# Minibinder mutants against a carboxypeptidase regulatory-like domain-containing protein from Leptolyngbyales

Target sequence: MTTWINLKTARHQVAIAGMVADAETGAAIGGAEVHITHAPERFTRWLALNAMQHGEKWVTLRHRPDRTHTATQGHFSFLDLPDGDYSLTVSLPNSGTRYDRAIVQNITVSRDTEGTIRHHIVEIALPTTALKGQISTGDEPIAMAKIQVEGSPTLAFSDRAGQYLLTQLEVWQPPLDSPRPIVTVSAVGYQTVATGVQLSQGQVQTLDFNLKRN

Starting binder: SKMPAEEFKELVKRVKRGEATEEEIDLVYRVGYRMMVDLFNSDDDEISEDEKEILRDIYGDDIDSLN

Every structure and binding outcome described here is a computational prediction, not a measurement.

## 1. p.Phe8Ile + p.Ile54Leu + p.Leu66Met

Binder Phe8 rests on target Ile5 and Leu7, and Ile54 on target Ile5. Binder Leu66 lies against target Arg45, Trp46 and Leu49, its backbone hydrogen-bonding to Arg42.

This mutant gives a predicted affinity loss against the starting binder, which remains the incumbent. No reliable complex emerges. The mutations keep hydrophobicity but alter shape, so fit may matter here.

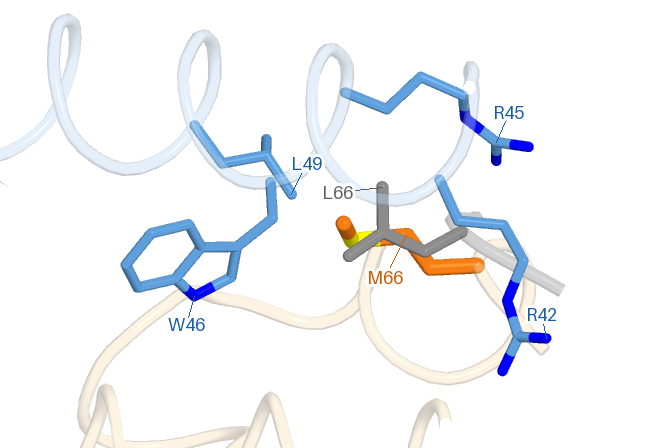
p.Leu66Met beside target Arg42, Arg45, Trp46 and Leu49, with the old side chain gray, the new one orange and target residues blue. Only one of the repeated predictions is pictured each time, with dashes for its possible hydrogen bonds; a bond that most other predictions lack is treated as absent in the text.

## 2. p.Arg30Ile + p.Val31Ser + p.Tyr33Asn + p.Glu51Asp

Binder Arg30 and Glu51 graze target Thr9 and Ile5, respectively, while Val31 meets target Leu7. Binder Tyr33 sits against target Trp46 and Pro65 and hydrogen-bonds to the backbone of Leu79 and Asp80.

The mutant underperforms the incumbent in predicted binding and cannot be placed with confidence. Smaller polar residues at 31 and 33 plausibly sacrifice packing, though no mutation is isolated.

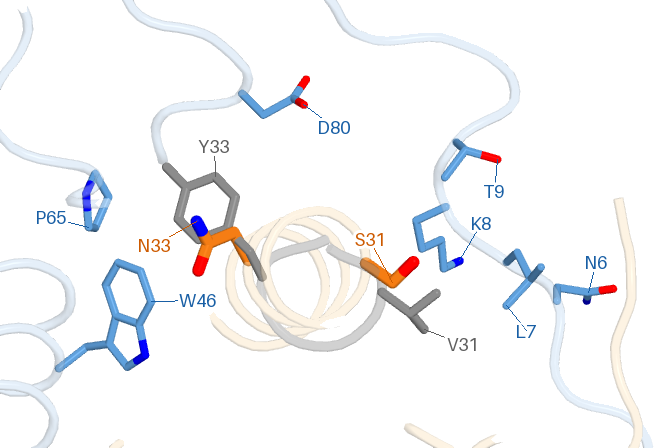
p.Tyr33Asn and p.Val31Ser with target residues including Leu7, Trp46, Pro65 and Asp80.

## 3. p.Asp62Glu

Binder Asp62, in helix 4, only brushes target Leu49 and Met52.

The modelled interaction is greatly strengthened, and this mutant becomes the incumbent. Glu62 packs against target Leu49, probably because its extra methylene adds reach while keeping the charge. Binder Tyr33 and Met36 also gain packing on target Asp80 and Phe43, respectively, although Phe40 leaves Phe43 and Leu66 loses its backbone bond.

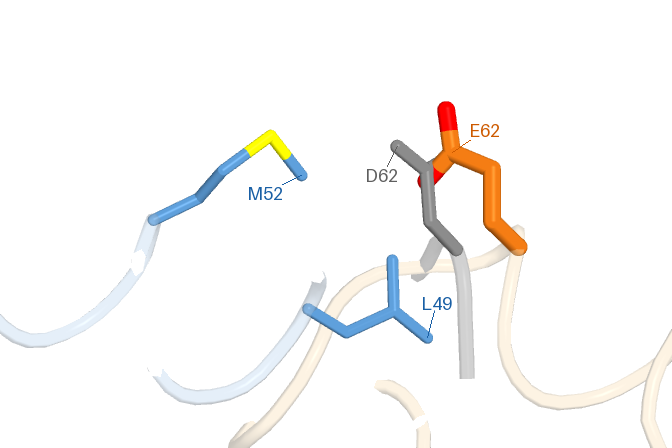
p.Asp62Glu beside target Leu49 and Met52.

## 4. p.Phe40Met

Binder Phe40, in helix 2, contacts target Arg42, Trp46 and Pro82, with a backbone hydrogen bond to Arg42.

Predicted binding is severely impaired. Met40 keeps these contacts and adds target Phe43, but binder Met36 loses Phe43, and Ile63 and Ser65 lose target Leu49 and Arg45, respectively. In these surroundings, methionine may unsettle neighbouring packing.

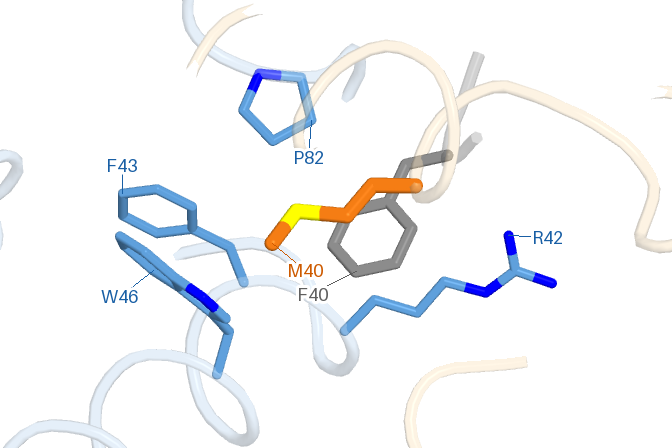
p.Phe40Met among target Arg42, Phe43, Trp46 and Pro82.

## 5. p.Lys2Phe + p.Ala5Pro + p.Leu66Val

Binder Lys2 lies on target Trp4. Binder Ala5 touches target Thr3 and Ile5, pairing with the Thr3 backbone, and Leu66 contacts target Arg45, Trp46 and Leu49.

The result is a large loss of predicted affinity. Phe2 adds target Asn6, but Pro5 loses the backbone bond and binder Asp50 also releases target Thr3. The shorter Val66 meets target Arg42 instead of Leu49. Proline's lack of an amide hydrogen may contribute.

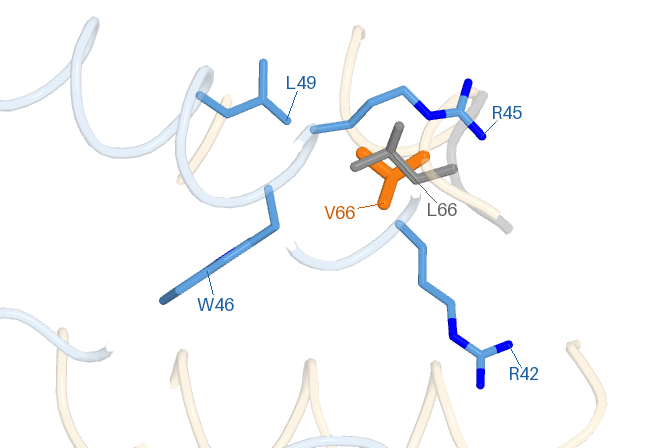
p.Leu66Val beside target Arg42, Arg45, Trp46 and Leu49.

## 6. p.Met3Leu + p.Lys16Met + p.Leu66Gln

Binder Met3 pairs with the backbone of target Ile5 and rests on Leu7. Binder Lys16 hydrogen-bonds to target Gln53, and Leu66 covers target Arg45, Trp46 and Leu49.

This mutant falls far behind the incumbent in computed binding, with no dependable placement. Met16 cannot donate lysine's hydrogen bond, and Gln66 brings an amide to a largely nonpolar patch. Either could matter.

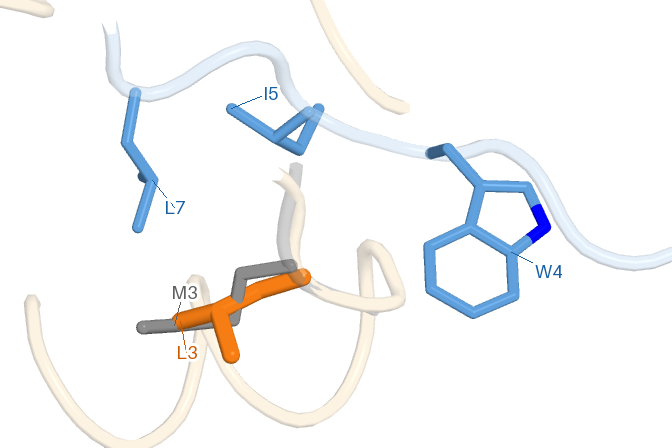
p.Met3Leu beside target Trp4, Ile5 and Leu7.

## 7. p.Ser42Gly

Binder Ser42 sits in a loop, without lasting target contact.

The predicted interaction is greatly weakened. Gly42 makes no steady contact either, while binder Tyr33 loses packing on target Asp80 and Ile63 on target Leu49. The local contacts do not explain this.

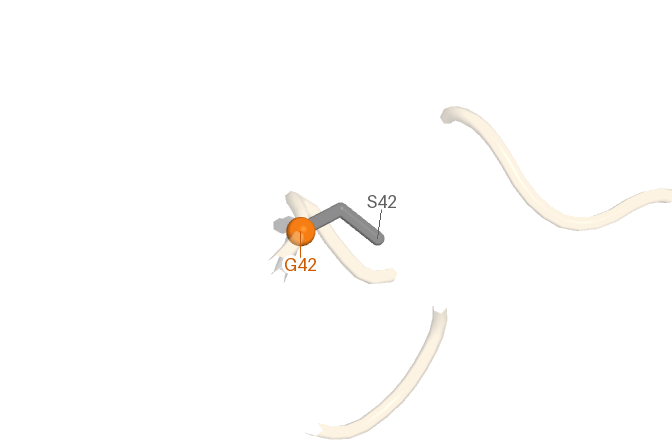
p.Ser42Gly, with no target residue near enough to draw.

## 8. p.Met3Ile + p.Val37Leu + p.Ser42Gly

Binder Met3 engages target Ile5 and Leu7, Val37 touches target Pro82, and Ser42 has no steady partner.

Modelled binding is improved, and all three mutations enter the incumbent. Ile3 keeps the same contacts, while the longer Leu37 spans target Asp80 and Pro82. Binder Lys2 gains target Ile5 and Asn6, and Tyr29 gains target Gln53. Since Gly42 alone does badly, one or both companions apparently compensate.

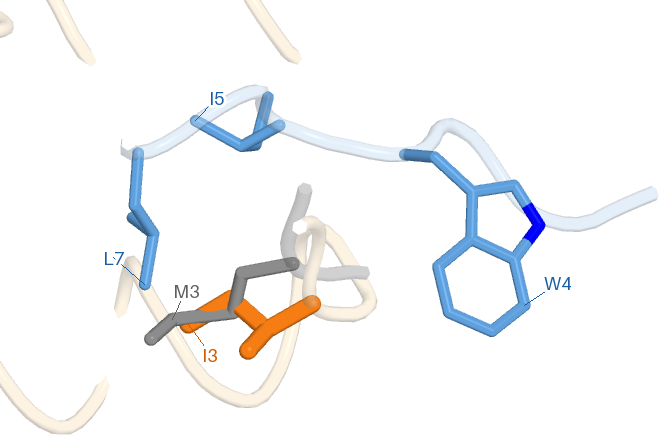
p.Met3Ile beside target Trp4, Ile5 and Leu7.

## 9. p.Ile3Met + p.Arg34Phe + p.Met35Leu + p.Phe40Met

Binder Arg34 packs on target Asn6 and hydrogen-bonds to the backbone of Asn6 and Lys8. Binder Ile3 engages target Ile5 and Leu7, Phe40 meets target Arg42, Trp46 and Pro82, and Met35 has no steady contact.

Predicted affinity drops sharply. Contacts at 3, 35 and 40 are unchanged, but Phe34 trades its hydrogen bonds for packing on target Thr9, His12 and Asp80. That trade may be costly, though Met40 has already fared badly alone.

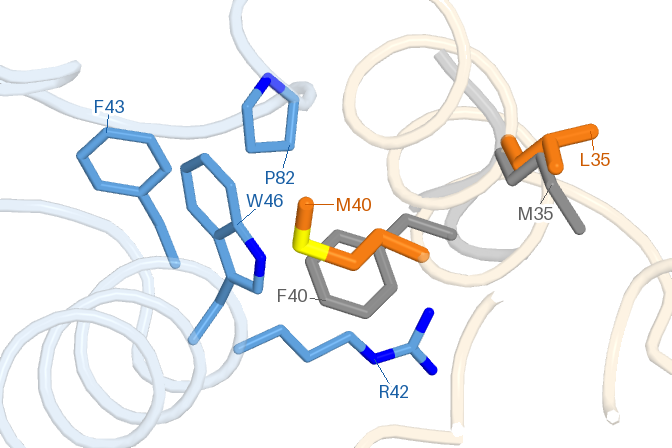
p.Phe40Met and p.Met35Leu with target Arg42, Phe43, Trp46 and Pro82.

## 10. p.Ile3Met

Binder Ile3, in the short strand, pairs with target Ile5 and leans on Leu7.

This mutant roughly matches the incumbent in predicted binding, and Ile3 stays. Met3 keeps both contacts, although binder Lys2 loses target Ile5 and Asn6. Either hydrophobic side chain seems adequate. This mutant differs from mutant 7 only at position 37, which points to Leu37 as the source of the gain in mutant 8.

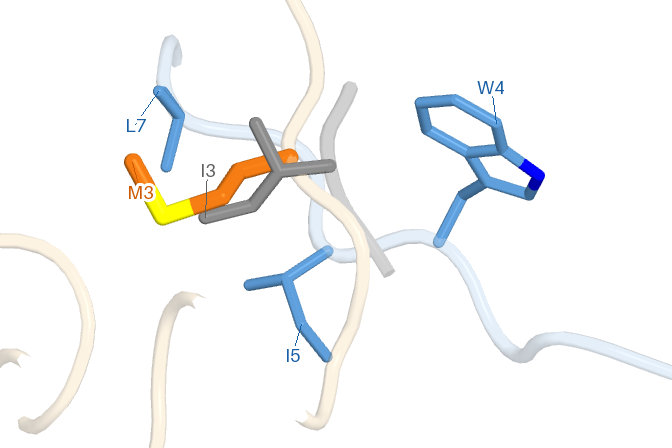
p.Ile3Met beside target Trp4, Ile5 and Leu7.

## 11. p.Leu27Ser + p.Arg30Trp + p.Leu37Phe

Binder Leu27 contacts target Leu7, Arg30 skims target Leu7 and Thr9, and Leu37 spans target Asp80 and Pro82.

The computed interaction is much weaker. Trp30 gains a hydrogen bond to the target Leu7 backbone, but Ser27 loses Leu7 and Phe37 loses Pro82. Reduced nonpolar packing probably outweighs the new bond.

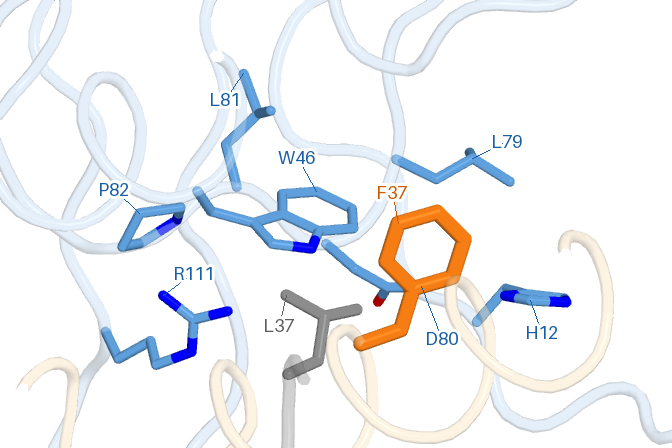
p.Leu37Phe with target residues including Asp80, Leu81 and Pro82.

## 12. p.Leu27Val + p.Arg34Ile + p.Met36Lys

Binder Leu27 rests on target Leu7, Arg34 bonds to the backbone of target Asn6 and Lys8, and Met36 lies against target Phe43 and Trp46.

Predicted binding is heavily impaired, and no trustworthy complex forms. Val27 is shorter, Ile34 has no side-chain donor, and Lys36 puts a charge beside aromatic rings. Any of these could be responsible.

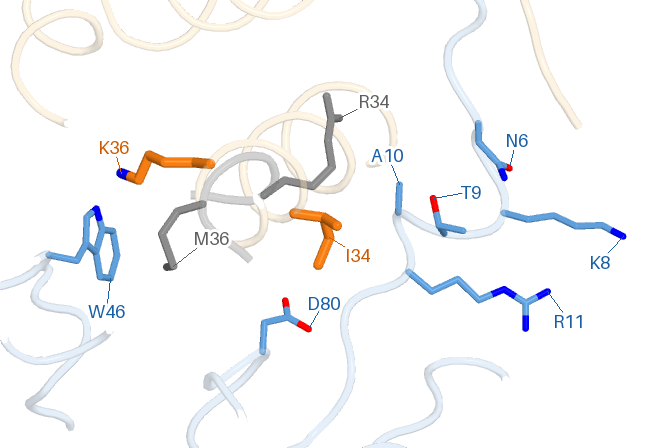
p.Arg34Ile and p.Met36Lys with target residues including Asn6, Lys8 and Trp46.

## 13. p.Met35Leu + p.Met36Ala + p.Asp38Pro + p.Phe40Met

Binder Met35 and Asp38 lack steady contacts. Binder Met36 touches target Phe43 and Trp46, and Phe40 meets target Arg42, Trp46 and Pro82.

Predicted affinity rises, and this mutant becomes the incumbent. Leu35 and Pro38 make no steady contacts, and Ala36 only grazes target Trp46. Met40 loses the backbone bond to target Arg42 but adds Phe43. Binder Asn41 trades target Arg111 for Pro82 and the Asp83 backbone, and Tyr59 gains a hydrogen bond to target Trp46.

Met40 fares badly in both mutants that retain Met36, so the small alanine may give it room. No mutant isolates that effect.

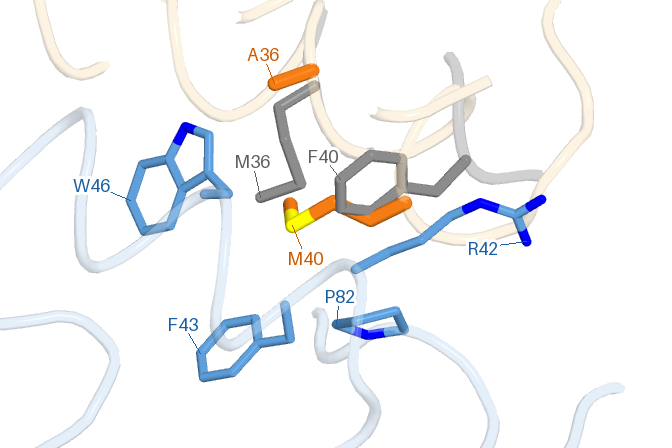
p.Phe40Met and p.Met36Ala among target Arg42, Phe43, Trp46 and Pro82.

## 14. p.Ile3Val + p.Tyr33Trp + p.Leu39Met + p.Ile58Leu

Binder Ile3 engages target Ile5 and Leu7. Binder Tyr33 contacts target Trp46, Pro65 and Asp80, while Leu39 and Ile58 skim target Arg42 and Gln53, respectively.

The mutant trails the incumbent in modelled binding. Contacts at 3, 39 and 58 persist. Trp33 keeps a hydrogen bond to the target Asp80 backbone but loses packing there, and binder Tyr59 loses its bond to target Trp46. The bulkier ring may fit less well, though it is not tested alone.

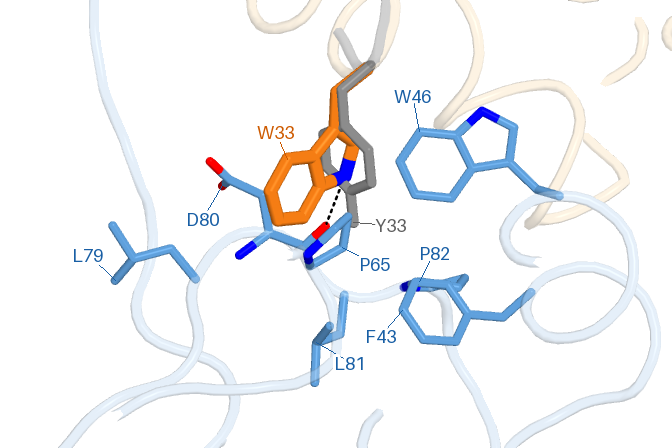
p.Tyr33Trp with target residues including Trp46, Pro65 and Asp80.

## 15. p.Glu46Ser

Binder Glu46 lies in a loop with no persistent target contact.

The predicted interaction is essentially preserved, and the incumbent stays. Ser46 has no steady partner either, suggesting that this charge contributes little.

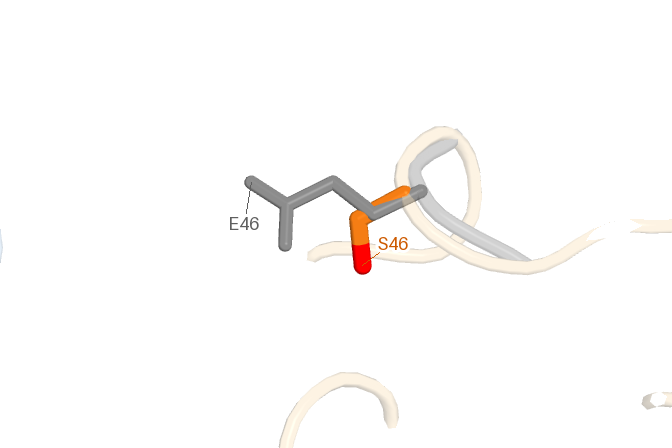
p.Glu46Ser, with no target residue near enough to draw.

## Final design and what the target favors

Mutant 13 is the best overall, with a confidently modelled interface and far better predicted binding than the start. It carries p.Met3Ile + p.Met35Leu + p.Met36Ala + p.Val37Leu + p.Asp38Pro + p.Phe40Met + p.Ser42Gly + p.Asp62Glu.

Final binder: SKIPAEEFKELVKRVKRGEATEEEIDLVYRVGYRLALPLMNGDDDEISEDEKEILRDIYGDEIDSLN

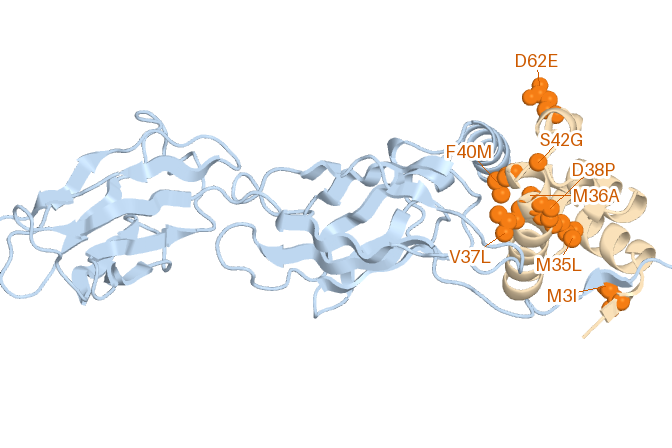
The final complex, with the target pale blue, the binder pale orange and side chains that differ from the start as orange spheres.

Along target Thr3 to Leu7, the predictions favor backbone pairing through binder positions 1, 3 and 5, with isoleucine or methionine at 3. Hydrophobic Phe8, Leu27 and Ile54 support this pairing, and Arg34 supplies a hydrogen-bond donor.

Around target Trp46 and Pro82, they favor binder Tyr33 and Tyr59, which both pack and hydrogen-bond, and leucine at 37. Methionine at 40 does well only alongside Leu35, Ala36 and Pro38. On the target helix bearing Arg45 and Leu49, they favor the reach of binder Glu62 and the nonpolar bulk of Leu66.

The predictions disfavor Met40 or Gly42 introduced alone. They also argue against proline at 5, lysine at 36, phenylalanine at 37, and replacing Leu27, Tyr33, Arg34 or Leu66, although that evidence comes only from combined mutations.